Target sequence: MPELPEIEIIKKSLVKMLINTKIIKIKINNRNLRYKIPPQFSKNLIGQKILKISRRSKYLIFHFKKKILLAHMGMSGKLVFTKLNEKKIYKTSFYYNLNLLKKHNHIYFKFNNGLKLIYNDVRRFGFFKLYNNEKLNKINFLKKLGPEPFSKSFNLIYFTNFTKNRETKIKNLLMDQSFVSGIGNIYSNEALFMSKIAPLRKSRSLNSVEIKRLILNIKKILKFSILKGGSSIKDFKNTAGKKGVFQEFFNVYGRNNKKCSRISCNGKIYKIKISGRSSYYCDSCQT

Starting binder sequence: MFDEDDAEELKYLIDRAVDDNNEEARRILISMFKKDKDKLRERLSEIYNEDVVEHIMEFLESLL

Predicted structure:
Amino acid sequence: MPELPEIEIIKKSLVKMLINTKIIKIKINNRNLRYKIPPQFSKNLIGQKILKISRRSKYLIFHFKKKILLAHMGMSGKLVFTKLNEKKIYKTSFYYNLNLLKKHNHIYFKFNNGLKLIYNDVRRFGFFKLYNNEKLNKINFLKKLGPEPFSKSFNLIYFTNFTKNRETKIKNLLMDQSFVSGIGNIYSNEALFMSKIAPLRKSRSLNSVEIKRLILNIKKILKFSILKGGSSIKDFKNTAGKKGVFQEFFNVYGRNNKKCSRISCNGKIYKIKISGRSSYYCDSCQT
Amino acid sequence: MFDEDDAEELKYLIDRAVDDNNEEARRILISMFKKDKDKLRERLSEIYNEDVVEHIMEFLESLL
């Protein structure tokens, strides 16, 4: 499941290639995604110019003159480019298993700059929804999201006020998009390791020093992932099929039974299950 | 009675629970799953295609 860094990289790729371009044709092979693509979808978008592309949490937002197109990649959604006269595929983000079977190509967008954007989704759990642009602040998918992790609103005061009376385990809280948006299982594990905080800690038990450190490390790991993920896309174009370099930078995620990566630590990484999710931590470093 | 308003509420709960890891939405859906999972599957099948319904049911089971 993509988290904020992967979606940010998609957004950056789309901005680079599609800003100020016009949709000239839409082909829909399968309308039955998480939400059925309505009959008027093509009519409302053909002839429209993309004025802005933004990201909120794990959502992509395409801004047109009168419309907004909200997109979510679900579990397995991928966006790729081709040129109209070429078979070569250009990736928009970090995709490990880029096995793009044509049967999973559900929507094709053709642009006046000669590009085609293809939505591929094996599980069809992604979706696209149209709204009038004045409804942006009223979209239910976006209304209850917590602050972006990079925003000034995600600070010590906010974190402390949110957590002071909460029994919720800190690992689960970090993954709850109503607290802070864009963090999932990978980056919650990594941020907690960097902060030396055990994943089972009750949220209310964190003191101000721990909270300040956790906020800082959340911002650090997400920025690092965006940077390295962007580099991996560049290298990936030149060395098709190569696994992402970013997985080699994980301190704990997927590293159960391995030595702790912290030089001064002789501990090892344990795997436990918290609310149906695998959590990885060093019980020597994280308290 | 399962009507259009109930369907919209269920869609909202699914989106919050699956996409947003929202604790309250997950708790409500787990309660519905434990009470009568066959009925929940039937309601989801009125809203979503078969592949999506299976994914949602597997997801909710994984939270137990």
């Amino acid at each position: 499941m993509p988290e904020l860094p992967e979606i940010e990289i998609i957004k950056k790729s789309l901005v680079k290639m599609l800003i100020n371009t016009k949709i000239i044709k839409i082909k829909i092979n399968n309308r039955n995604l998480r939400y059925k693509i309505p009959p008027q979808f093509s009519k409302n978008l053909i002839g429209q110019k993309i004025l802005k592309i933004s990201r909120r949490s794990k959502y992509l937002i395409f801004h047109f003159k009168k419309k907004i197109l909200l997109a979510h990649m679900g579990m397995s959604g991928k966006l790729v480019f081709t040129k109209l006269n070429e078979k070569k595929i250009y990736k928009t983000s970090f995709y490990y298993n880029l096995n793009l079977l044509k049967k999973h190509n559900h929507i094709y967008f053709k642009f006046n700059n000669g590009l085609k954007l293809i939505y591929n989704d094996v599980r069809r759990f992604g979706f696209f929804k149209l709204y009038n642009n004045e409804k942006l602040n009223k979209i239910n998918f976006l209304k209850k999201l917590g602050p972006e992790p990079f925003s000034k609103s995600f600070n010590l005061i906010y974190f402390t006020n949110f957590t002071k009376n909460r029994e919720t385990k800190i690992k689960n809280l970090l993954m709850d998009q109503s607290f802070v948006s864009g963090i999932g299982n990978i980056y919650s594990n990594e941020a907690l390791f960097m902060s030396k905080i055990a994943p089972l800690r009750k949220s209310r038990s964190l003191n101000s020093v721990e909270i300040k450190r956790l906020i800082l490390n959340i911002k650090k790991i997400l920025k690092f992932s965006i940077l390295k993920g962007g580099s991996s896309i560049k290298d990936f174009k030149n060395t098709a099929g190569k696994k992402g370099v970013f997985q080699e930078f994980f301190n704990v995620y997927g590293r159960n039974n391995k030595k702790c990566s912290r030089i001064s630590c002789n501990g090892k990484i344990y795997k436990i299950k918290i609310s149906g999710r695998s959590s990885y931590y060093c019980d020597s470093c994280q308290t | 009675m399962f009507d259009e308003d109930d369907a919209e509420e269920l869609k909202y709960l699914i989106d919050r629970a699956v996409d947003d890891n929202n604790e309250e939405a997950r708790r409500i859906l787990i309660s519905m799953f434990k009470k009568d999972k066959d009925k929940l599957r039937e309601r989801l099948s009125e809203i979503y295609n078969e592949d999506v319904v299976e994914h949602i049911m597997e997801f909710l089971e994984s939270l137990l």

The target was a bacterial formamidopyrimidine-DNA glycosylase, a DNA repair enzyme, and the binder was a helical miniprotein of 64 residues. All structures were predicted, and every effect on binding was computed from them rather than measured.

The site mixed basic and aromatic side chains, many on loops. In the binder's first helix, D15 and D19 formed salt bridges with target R34, and V18 rested on target F125. Binder N21, in the following loop, hydrogen-bonded to the backbone of target M175. In the fourth helix, D51 paired with target R124, while V52 and I56 lay against target F125. Each round altered the best design so far, called the template.

Round 1 tried S62E, and the predictions suggested that this variant might well bind more tightly than the template. In the binder's fourth helix, S62 had only grazed target G276, and E62 grazed K273 as well. An acid plausibly suited these basic surroundings, although such faint contacts did not explain the gain. Binder R26 also found the backbone of target S275. E62 was kept.

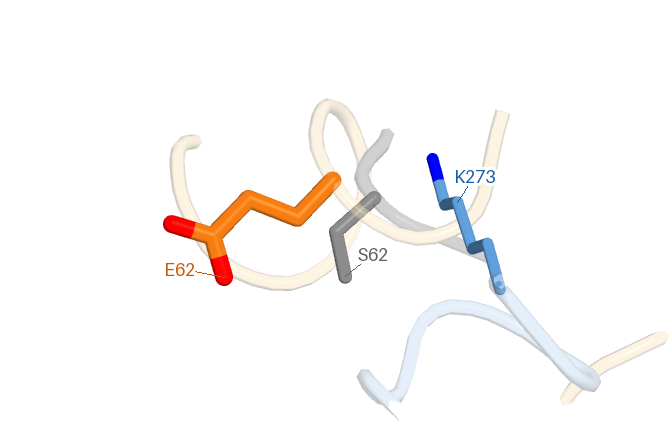
S62E is shown near target K273, with the old side chain gray, the new one orange and target residues blue. Only one of the repeated predictions is pictured each time, with dashes for its possible hydrogen bonds; only those that persist from model to model count as bonds in the text.

In round 2, predicted affinity after K11R stood above that of the template. The lysine, in the first helix, had hardly reached target Y35, whereas arginine packed against it, as did binder D15. The flat guanidinium group probably offered the aromatic ring a better surface. R11 was carried forward.

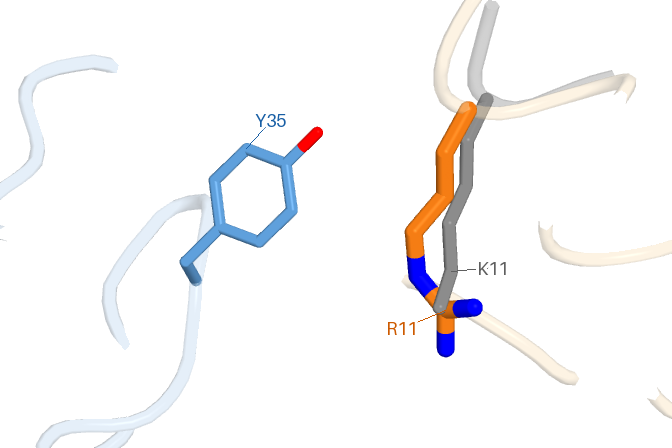
K11R is shown beside target Y35.

Introduced in round 3, N21E was a predicted setback for binding. The glutamate formed salt bridges with target K58 and R277 but gave up the asparagine's packing and backbone hydrogen bond at target M175. Binder H55 also left target M75. In this setting the new charge pairs apparently did not repay the losses, and N21 stayed.

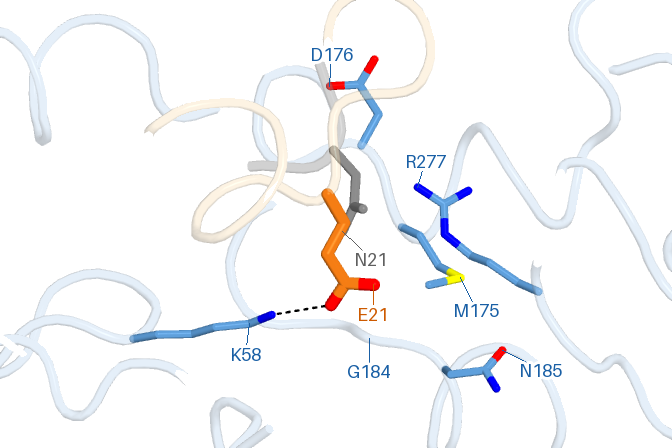
N21E is shown with target K58, M175 and R277.

Judged against the template, D19N in round 4 conferred greatly diminished binding in the model. The amide still lay against target H72, but it exchanged the salt bridge with R34 for hydrogen bonds to R34 and Y59. Binder H55 lost target F125 too. Removing the charge beside an arginine seemed costly in this background, and D19 remained.

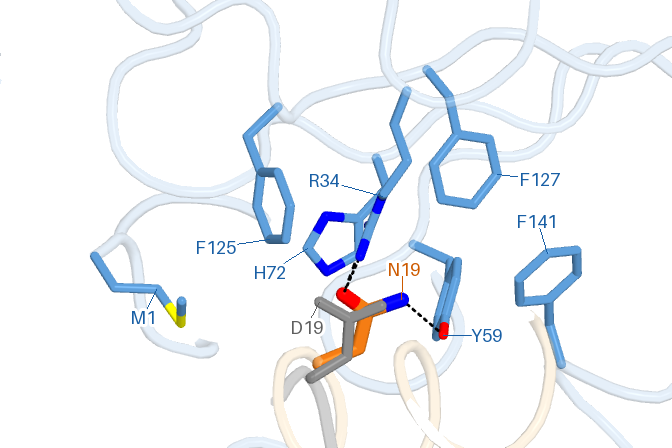
D19N is shown among target R34, Y59 and H72.

Taken alone, the V18L variant of round 5 was expected to bind less tightly than the template. Both side chains packed on target F125, so the contacts offered no explanation. The template kept its valine.

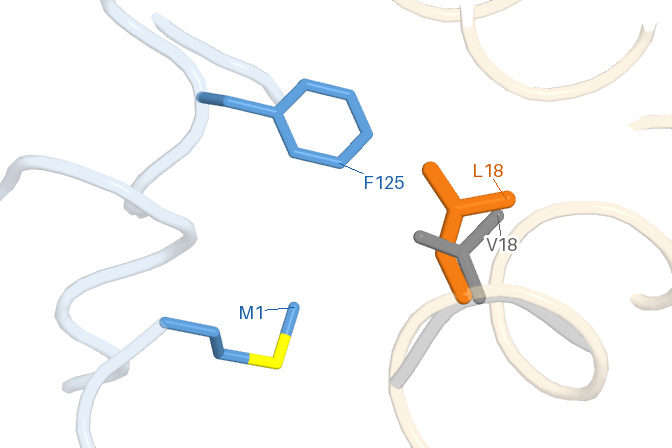
V18L is shown near target M1 and F125.

In round 6, computed affinity after R11Y/E62Q fell far below that of the template. The pair removed the arginine lying on target Y35 and the acid near target G276. The variant could not be placed reliably on the target, so neither replacement could be blamed individually, and both were dropped.

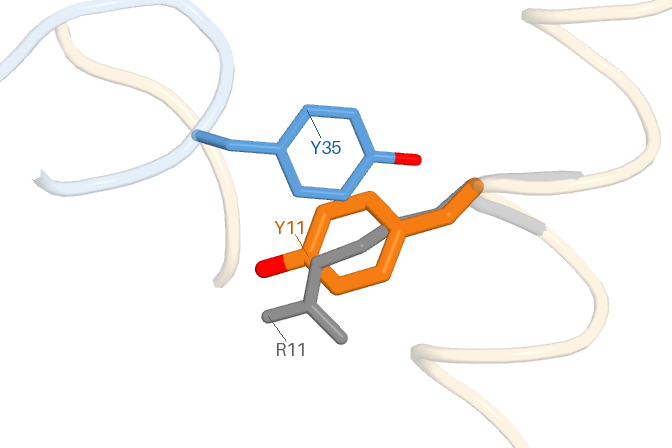
R11Y is shown beside target Y35, with the variant laid onto the earlier design's pose.

Round 7 introduced R26L/H55Q, a setback for predicted binding. Binder position 26, in the second helix, only brushed target S275 either way. In the fourth helix, H55 had packed on target M75 and F125, while Q55 turned to R123 and hydrogen-bonded to it. Leaving that hydrophobic patch may have mattered, but binder N21 also lost its bond to target M175. Neither replacement was retained.

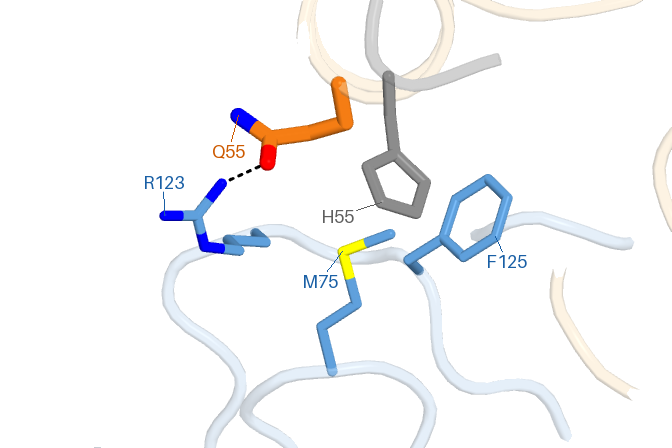
H55Q is shown with target M75, R123 and F125.

Against the template, V18I/Y48R in round 8 conferred much weaker predicted binding. Binder V18 had touched target F125, and Y48, in a loop, had rested on target R34. Putting an arginine beside R34 could have caused repulsion, but no trustworthy pose emerged to separate that from the effect of isoleucine. The template was unchanged.

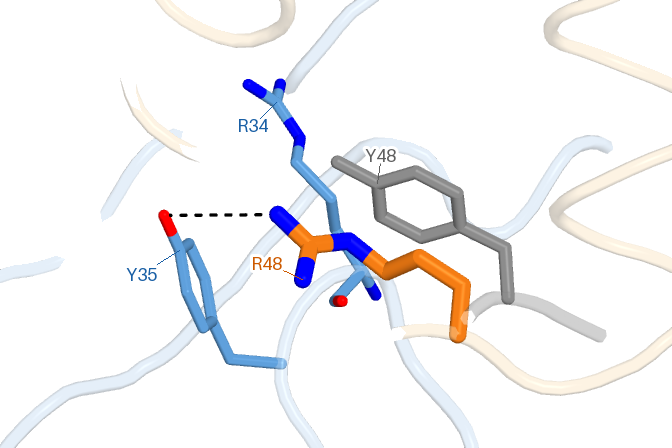
Y48R is shown near target R34 and Y35.

The V18L/H55N variant of round 9 was modelled as binding more tightly than the template. Binder L18 now packed on target R34 as well as F125. N55 gave up target M75 but stayed on F125, packed against R123 and hydrogen-bonded to its backbone. Binder D51 and V52 settled against target R124. Since V18L alone had lost ground on the same template, H55N made the difference, at least alongside leucine. The short amide perhaps anchored the target loop without abandoning F125. Both replacements were kept.

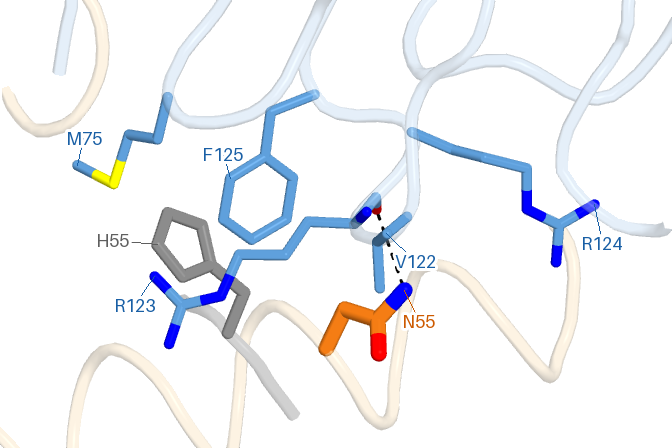
H55N is shown with target M75, R123, R124 and F125.

In round 10, predicted affinity after D15Q/D19Y/N55F/E62T stood far below that of the template. Binder Q15 and Y19 still touched target R34 but could not form salt bridges. F55 packed on target M75 and F125 without the backbone bond to R123, and T62 lost the salt bridge that E62 had by then made with R123. The binder shifted, pulling L18 off its partners. Stripping so much acid from a basic site was a plausible cause, and the set was discarded.

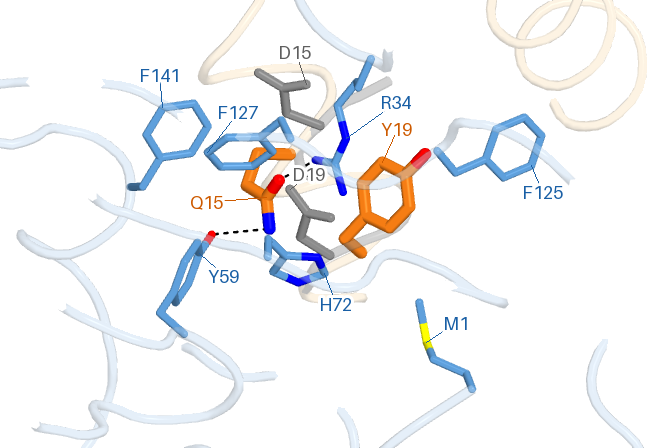
D19Y and D15Q are shown with target M1, R34, Y59, H72 and F141.

Reintroduced in round 11, N21E was a roughly neutral change for predicted binding. The glutamate again left target M175, this time pairing with R277 only, and binder D20 lost its backbone bond to target Q177. The trade appeared to break even on this template, which kept N21.

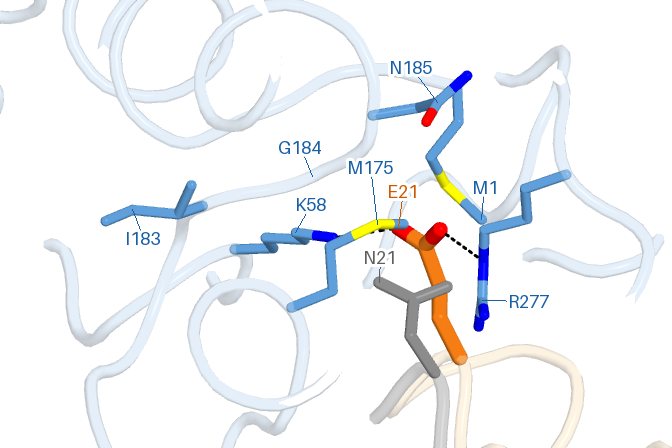
N21E is shown with target K58, M175 and R277.

Judged against the template, D20G/N49A in round 12 conferred little change in computed binding. Glycine, at the end of the first helix, lost the salt bridge with target K144 but preserved the backbone hydrogen bond to Q177. Binder A49 packed on target N32 as asparagine had. Both original side chains seemed dispensable, but the template was left as it was.

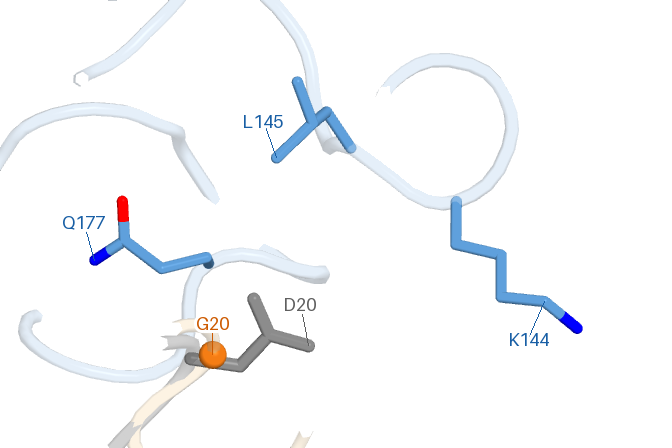
D20G is shown near target K144, L145 and Q177.

The R11Y/N21Q/N55V/L64W variant of round 13 was expected to bind far less tightly than the template. The original residues had contacted target Y35, M175, R123 and K273, respectively, so the interface was disturbed in widely separated places. No dependable pose was obtained, leaving the cause unresolved, and nothing was carried forward.

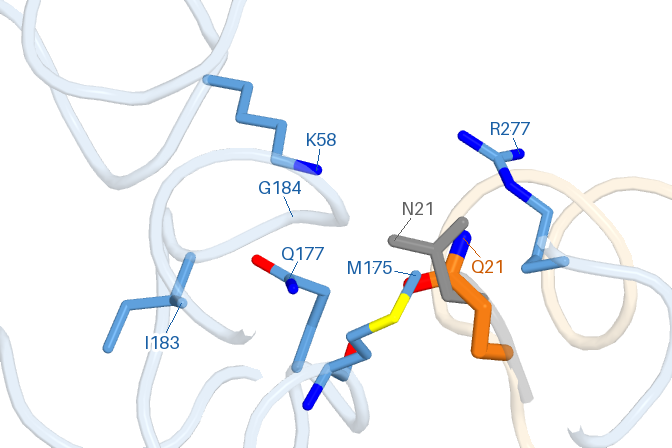
N21Q is shown near target K58, M175, Q177 and R277.

In round 14, modelled affinity after D19S/L63R stood below that of the template. Serine reduced the salt bridge with target R34 to a hydrogen bond. Near the binder's C-terminus, L63 had packed on target G276, whereas R63 brought positive charge close to target R123 and R277. Either lost attraction or added repulsion could have been responsible, and both replacements were rejected.

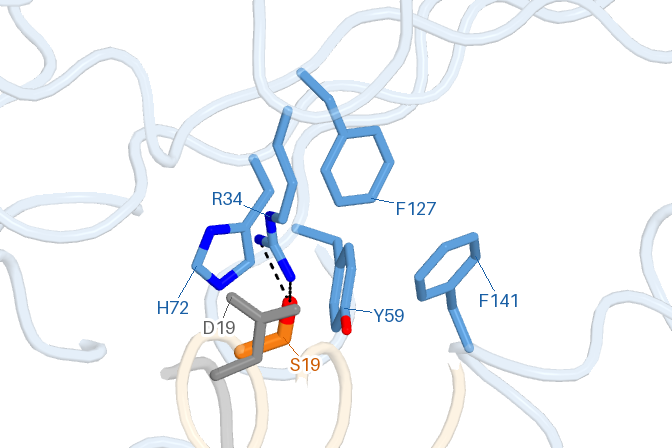
D19S is shown with target R34, Y59 and H72.

Introduced in round 15, R11M was a large predicted setback. Methionine scarcely touched target Y35, much like the original lysine, supporting the inference that arginine's flat head group mattered. Farther away, binder N21 lost its bond to target M175 and L63 left target G276. R11 stayed.

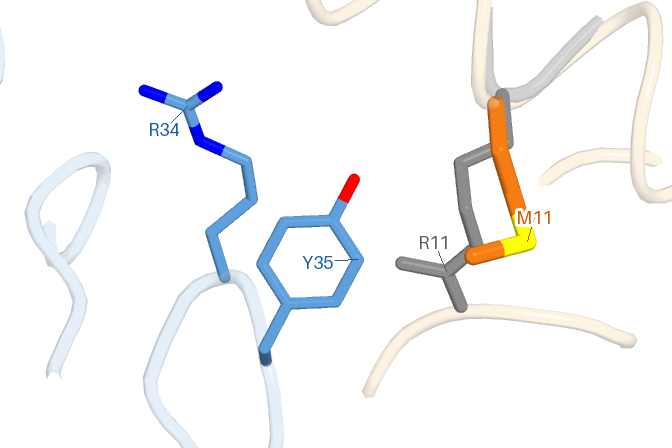
R11M is shown beside target R34 and Y35.

Against the template, D19N/N21E/E23L/S45K in round 16 conferred improved predicted binding. Binder N19 hydrogen-bonded to target R34 and Y59, and now also to H72 through a backbone contact. E21 paired with target K58 and R277 and packed on target M1. L23, in the second helix, traded a hydrogen bond to target N172 for packing on N172 and S275. Position 45 had no lasting contact before or after. Neither D19N nor N21E had helped alone, so the acid gained at 21 may have offset the one lost at 19, although no single replacement could be credited. All four were kept.

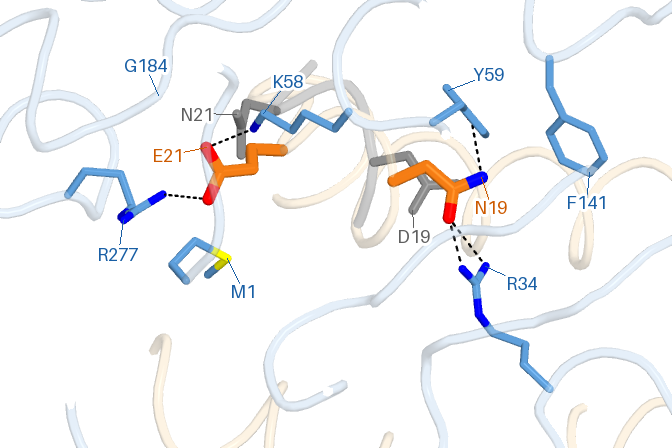
D19N and N21E are shown with target M1, R34, K58, Y59 and R277.

Taken alone, the L18P variant of round 17 was predicted to bind far less tightly than the template. Leucine had packed on target R34 and F125, and with proline no credible pose was found. Proline lacks a backbone amide hydrogen and probably distorted the first helix. L18 remained.

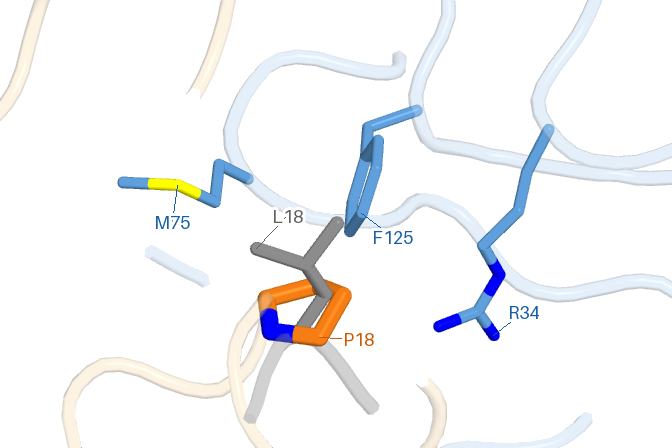
L18P is shown near target R34, M75 and F125.

The best design overall came from round 16 and carried K11R/V18L/D19N/N21E/E23L/S45K/H55N/S62E. Its predicted binding was far better than that of the starting binder, and its interface was modelled with confidence.

Final binder sequence: MFDEDDAEELRYLIDRALNDENLEARRILISMFKKDKDKLRERLKEIYNEDVVENIMEFLEELL

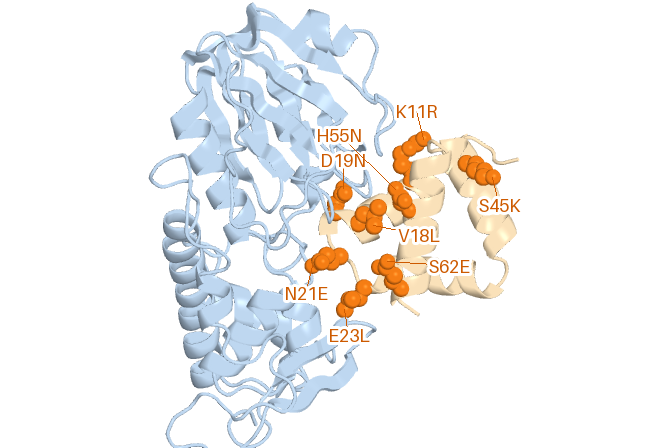
The whole final complex is shown with the target pale blue, the binder pale orange and the side chains that differ from the start as orange spheres.

For this target, the predictions favored a hydrophobic center surrounded by acids and hydrogen-bonding groups. Binder L18, I56 and F59 covered target F125, while Y48 lay on target R34. Position 11 did best with arginine against target Y35, and position 55 with asparagine at the backbone of target R123, alongside L18. Binder acids at 15, 51 and 62 met target R34, R124 and R123, respectively, though only position 62 was tested alone.

Positions 19 and 21 depended on context. The predictions favored aspartate at 19 until asparagine arrived together with E21, L23 and K45. The side chains at 20 and 49 appeared to matter little. The models argued against proline at 18, methionine at 11 and removing several acids at once, and, less certainly, against tyrosine at 11 or new arginines at 48 and 63, close to the target's own positive charges.